A minibinder for a Micromonosporaceae phosphohistidine phosphatase

Let's begin with the surface our binder covers. On this phosphohistidine phosphatase from Micromonosporaceae, it is built mostly from loops, with contributions from helices and a strand. It offers a cluster of arginines and histidines, a pair of tyrosines followed by glycines, and a loop carrying lysine, threonine and proline.

Here is the target: MTLRTLILLRHAKAETPGEVPDFDRSLTERGTSDADAAGAWLVDERLHPDLVICSPAKRTRQTWQAASVALAQGDRAHGAPEVHYADQLYYGGRTEVFDLLHAVPETTRTILLVGHNPTVSEVSALLIPDDQWDGLAVELKTAGLAVHTSEAPWSEAQPKGMRLSRRHTARG

And here is our starting minibinder, 64 residues long: MSEEEKRLLREFGEVLAKEINEARDVYEKEGPEAFKHFFFPFLSQISELVELYEEKLEEARARQ

Computed backbone of the complex, before any changes:
Amino acid sequence: MTLRTLILLRHAKAETPGEVPDFDRSLTERGTSDADAAGAWLVDERLHPDLVICSPAKRTRQTWQAASVALAQGDRAHGAPEVHYADQLYYGGRTEVFDLLHAVPETTRTILLVGHNPTVSEVSALLIPDDQWDGLAVELKTAGLAVHTSEAPWSEAQPKGMRLSRRHTARG
Amino acid sequence: MSEEEKRLLREFGEVLAKEINEARDVYEKEGPEAFKHFFFPFLSQISELVELYEEKLEEARARQ
Repeated sequence: MTLRTLILLRHAKAETPGEVPDFDRSLTERGTSDADAAGAWLVDERLHPDLVICSPAKRTRQTWQAASVALAQGDRAHGAPEVHYADQLYYGGRTEVFDLLHAVPETTRTILLVGHNPTVSEVSALLIPDDQWDGLAVELKTAGLAVHTSEAPWSEAQPKGMRLSRRHTARG
Repeated sequence: MSEEEKRLLREFGEVLAKEINEARDVYEKEGPEAFKHFFFPFLSQISELVELYEEKLEEARARQ
């Protein structure tokens, strides 16, 4: 049986809205430090993505880029992940996330998905099976991660179908 | 509530109203199809603004 792992990562702290187009807002210095810490956490937890699906917004790209440095340094035994930039993570919501998961090759074992609130928090909450649900939705903070696992194929990813194994808020 | 906290809440209200007016302008000027494409980035911005002002309020309280 093949265990499939989905790691949801909310982008790290970005510059205040209003000065540049939203798509082009950069991480703050604090955000970059936290994104570095997210990468270090993934290494420490032995979470090795083989596919990254990242929103094309600058702040999500920068979050991935910072995290990728730690992964490249700490994960010599695993090859670099394949990276896809998906417009649906910026312009879409939870339905678009499930559509993306349904299109992932079934040979993929570990996905890192880098996106935005409220969508990534909603998807994490939707995935939690009834026997794990404790009555409260948990909002991912900036540089927050939720790790979900299932033995089901990616084509069958659905609400209540992926157990929550870990949650973390990265701070550097 | 301190005067700085009251000022920050007024400022938050003004910034939020500006963002809502911009969203309305997209709908009115460019139509509902363009608004669908605008909607999720708008929600992301609002989430970040809320968190920004929560942080500012916490800092103001720490200085009292």

The binder meets the target mainly through its second helix. Every structure and binding effect I describe is computed, and none has been measured. At each step we compare a variant with the baseline, the best design so far.

Introducing F40T+E48R into the binder sharply lowers its predicted affinity. In the baseline, F40 rests on the target's Y91, G92 and G93, while E48 hydrogen-bonds to target H11 and forms salt bridges with R25 and R59. The variant cannot be placed reliably. An arginine facing arginines probably brings repulsion, but losing the aromatic ring may also matter.

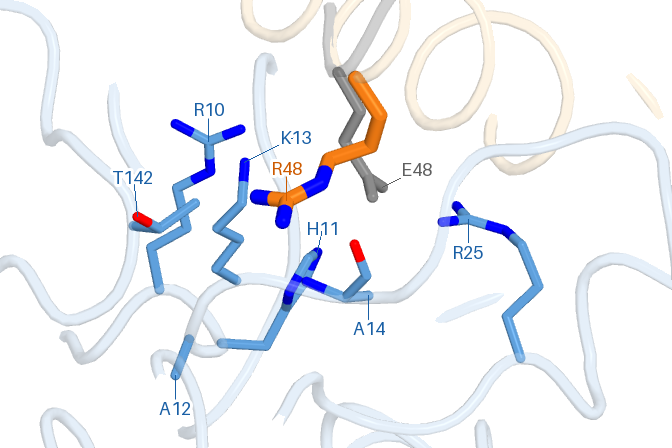
E48R, overlaid on the earlier pose, with the old side chain gray, the new one orange, and target residues including R10, H11 and R25 blue. Only one of the repeated predictions is pictured each time, with dashes for its possible hydrogen bonds; the text goes by what most predictions agree on, which may be fewer bonds.

F38N+E51S strengthens predicted binding and becomes our baseline. E51 had a salt bridge to target R10 but sat near the negative E139. Serine hydrogen-bonds to R10, plausibly without that repulsion. N38 grazes target Y91, whereas F38 had no lasting contact, and binder S44 gains a hydrogen bond to target H116. We cannot credit either substitution alone.

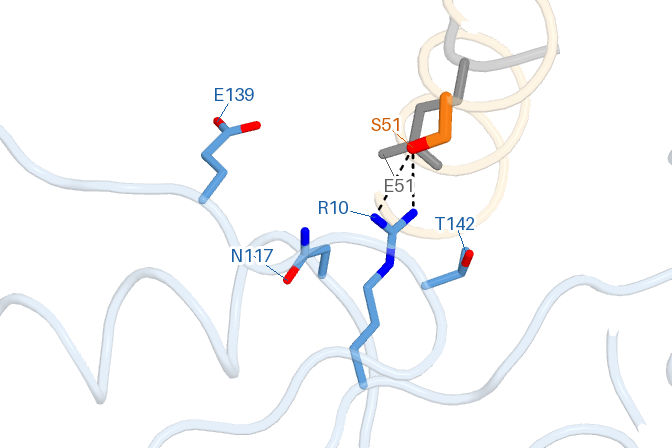
E51S with target R10, N117, E139 and T142.

The outcome of E19Y is a modelled complex about as stable as before. In the binder's first helix, either side chain lies against target P17, so the ring apparently adds little. We keep glutamate.

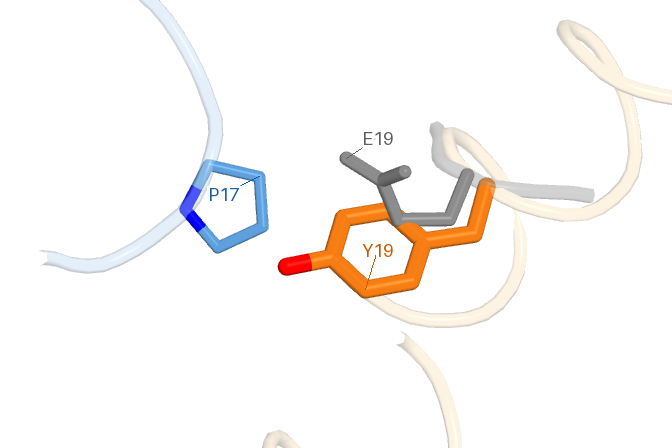
E19Y beside target P17.

Introducing E48D raises the expected affinity, and we carry it forward. Aspartate keeps the links to target H11, R25 and R59 and adds a salt bridge to R10, although binder S44 loses its hydrogen bond to target H116. The shorter side chain seems to seat the same negative charge better among the arginines.

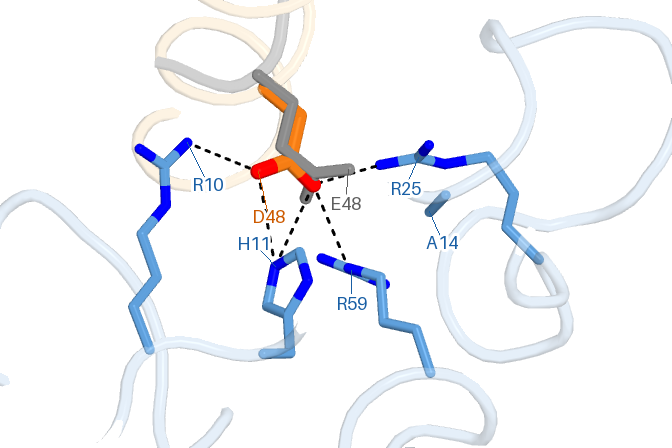
E48D among target R10, H11, R25 and R59.

S44D weakens predicted binding, so serine stays. Serine hydrogen-bonds to target R59 and leans on H116. Aspartate makes a salt bridge with R59 and hydrogen bonds to H11 and H116, so the contacts alone don't explain the loss. Perhaps burying another charge near the binder's D48 costs more than it returns.

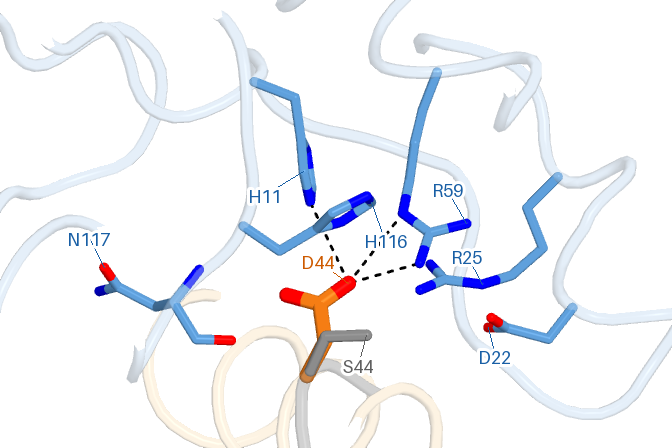
S44D with target H11, R59, H116 and their neighbours.

With H37V, the computed stability of the complex is essentially unchanged. Both side chains touch target Y91, suggesting that this contact doesn't require histidine's ring. The baseline keeps H37.

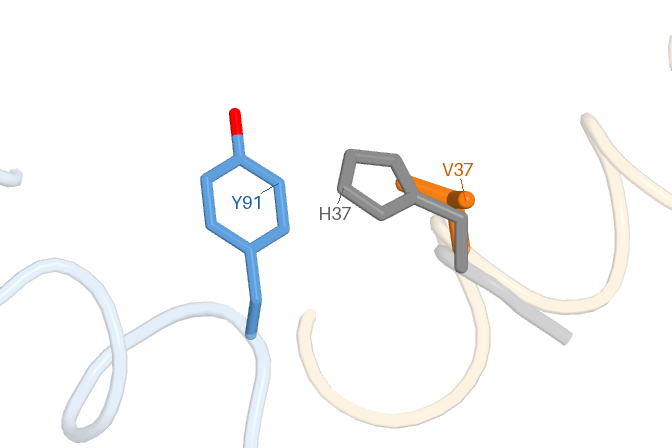
H37V beside target Y91.

Introducing P41D+S47Y greatly lowers predicted affinity, and we leave both behind. P41 sat against target Y90 and Y91. Aspartate hydrogen-bonds to Y90 but brings its charge close to the target's D22. Meanwhile, tyrosine at 47 keeps the contacts with target R10 and N117 and reaches P118. Repulsion, crowding or both could be responsible.

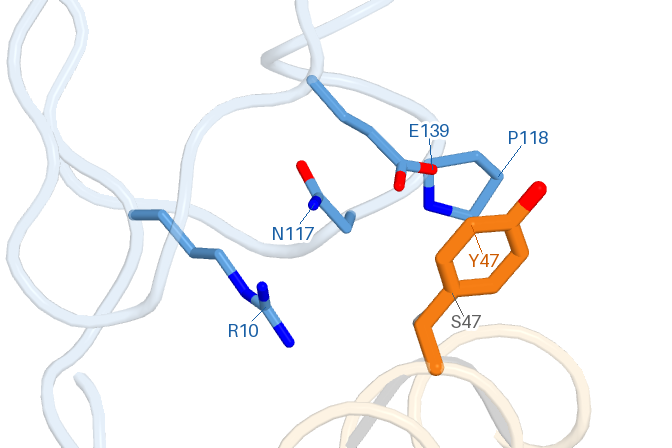
S47Y with target R10, N117, P118 and E139.

P41Y weakens modelled binding by a wide margin, so proline stays. The new ring touches target D22 and Y90, where proline touched Y90 and Y91. It may simply be too bulky for this spot.

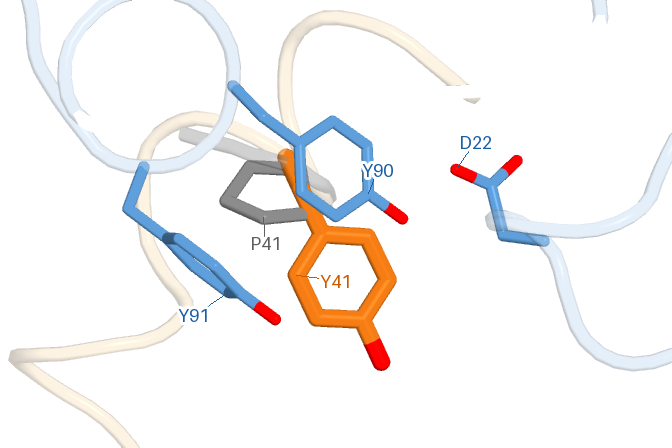
P41Y with target D22, Y90 and Y91.

The predicted outcome of P41F is a much less stable complex, and again we keep proline. Phenylalanine makes the same trade of target Y91 for D22. Since it lacks tyrosine's hydroxyl, the large ring is the likelier problem in both variants.

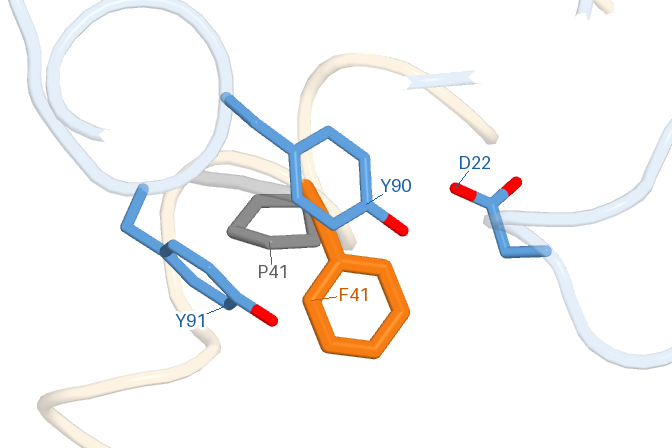
P41F with target D22, Y90 and Y91.

Introducing E55P keeps the expected affinity about level, and the baseline stands. The salt bridge to target K13 disappears, while new contacts form elsewhere, including a hydrogen bond from binder K18 to the backbone of target G18. Either the bridge contributes little or those gains offset its loss.

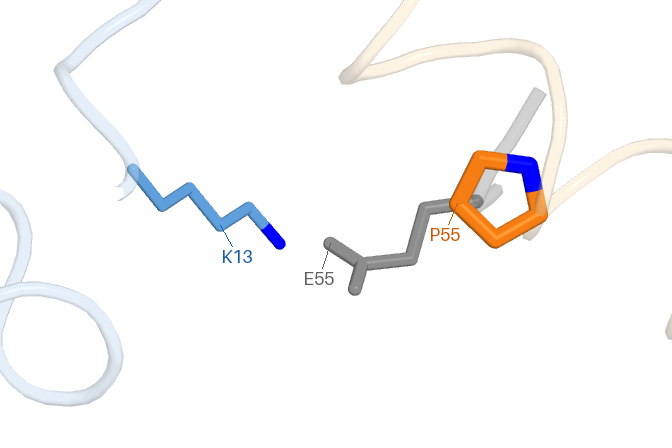
E55P and target K13.

P41S leaves predicted binding much as it was, and we retain proline. Serine touches target Y90 but gives up Y91. So losing Y91 is unlikely to explain how the aromatic rings fared, and size fits the evidence better.

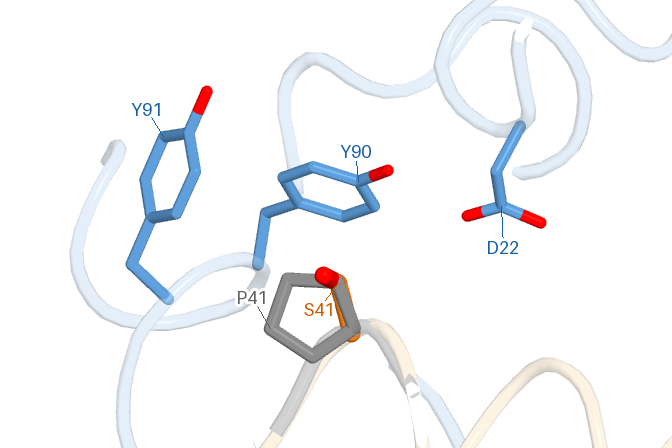
P41S with target D22, Y90 and Y91.

For E19V, the outcome is a more stable modelled complex, which becomes the baseline. Valine, like glutamate in the preceding baseline, only brushes target P17, but binder V15 now settles against target T16. A small shift of the first helix may be helping. Removing the charge seems insufficient by itself, since tyrosine did that too.

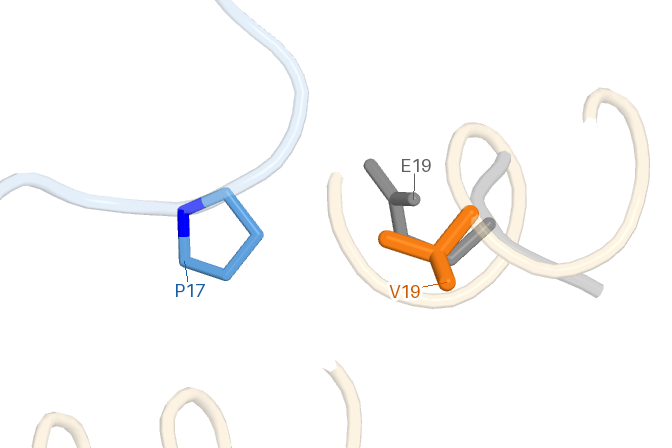
E19V beside target P17.

Introducing F40Y+D48G lowers predicted affinity steeply, so neither is kept. Tyrosine preserves the contacts with target Y91, G92 and G93. Glycine gives up aspartate's salt bridges and hydrogen bond, and scarcely reaches target R10. That points to position 48, although this pair doesn't isolate it.

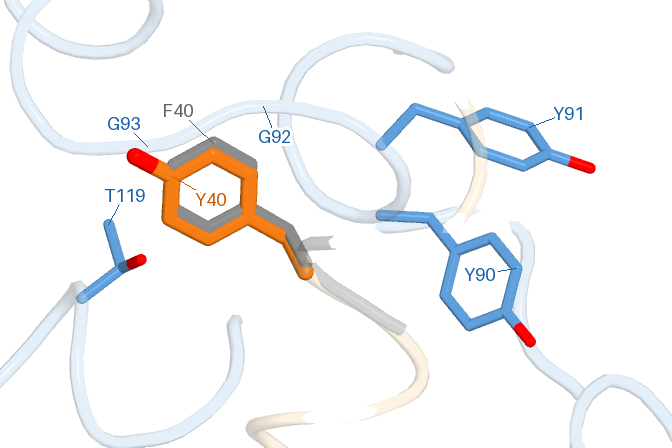
F40Y with target Y90, Y91, G92, G93 and T119.

D48M severely weakens computed binding, and aspartate stays. Where D48 engaged target R10, H11, R25 and R59, methionine has no charge to offer, and the binder finds no dependable placement. This single substitution supports the idea that the acid anchors the interface.

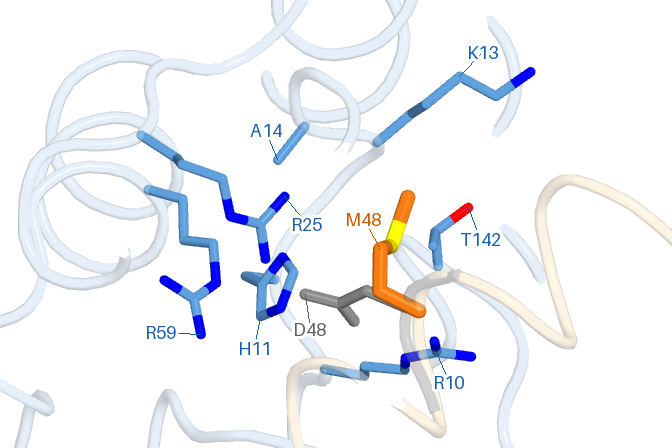
D48M with target residues including R10, H11, R25 and R59.

The expected outcome of S44R is a less stable complex, so we keep serine. Arginine trades the hydrogen bond to target R59 for others to T119 and the backbone of L89, Y90 and G92, while binder L43 loses touch with target P118. As with aspartate, a larger, charged residue seems a poor fit here, despite its extra hydrogen bonds.

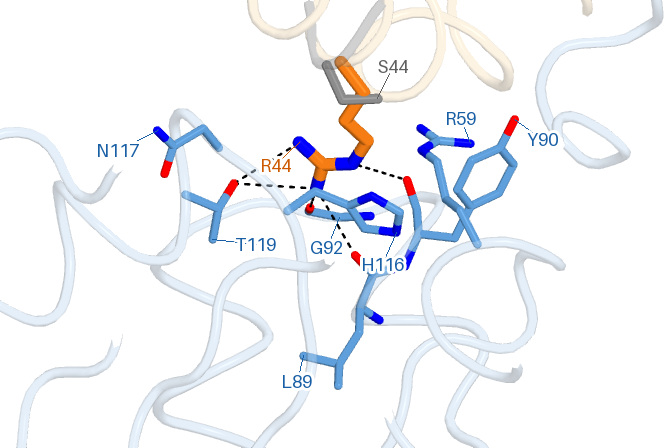
S44R with target residues including R59, L89, Y90, G92 and T119.

Introducing S47A roughly preserves predicted affinity, and the baseline is unchanged. Alanine still rests on target N117, and its backbone hydrogen-bonds to R10. The serine hydroxyl appears dispensable.

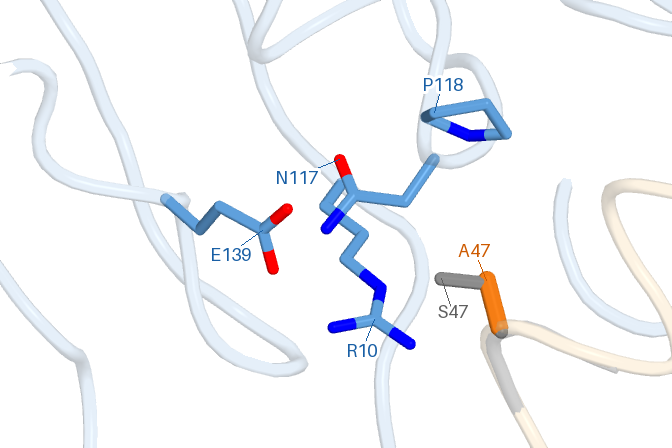
S47A with target R10, N117, P118 and E139.

Our best design overall therefore carries E19V+F38N+E48D+E51S. It is predicted to bind far better than the start, and its interface is modelled with confidence.

Here is its sequence: MSEEEKRLLREFGEVLAKVINEARDVYEKEGPEAFKHNFFPFLSQISDLVSLYEEKLEEARARQ

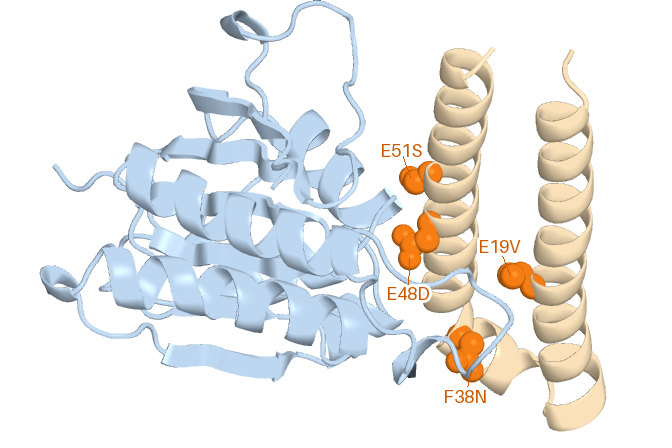
The whole final complex, with the target pale blue, the binder pale orange, and the side chains of E19V+F38N+E48D+E51S as orange spheres.

So what does this target want from a binder? Above all, the predictions favor an acid at binder position 48, preferably aspartate, facing target R10, H11, R25 and R59. Around it they favor small, uncharged side chains: serine at 44, proline or serine at 41, and serine or alanine at 47. Serine at 51, near target R10 and E139, is favored in combination with asparagine at 38, and valine is the preferred residue of those tried at 19.

The rest of the modelled interface is largely packing. The binder's F40 lies on the target's Y91 to G93, its L43 on P118, and its V15, L49 and L52 along the stretch from K13 to P17, though none of these is tested alone. Binder positions 37 and 55 each tolerate the substitution tried. What the predictions advise against is removing or reversing the charge at 48, putting a charged residue at 44, or placing an aromatic ring at 41.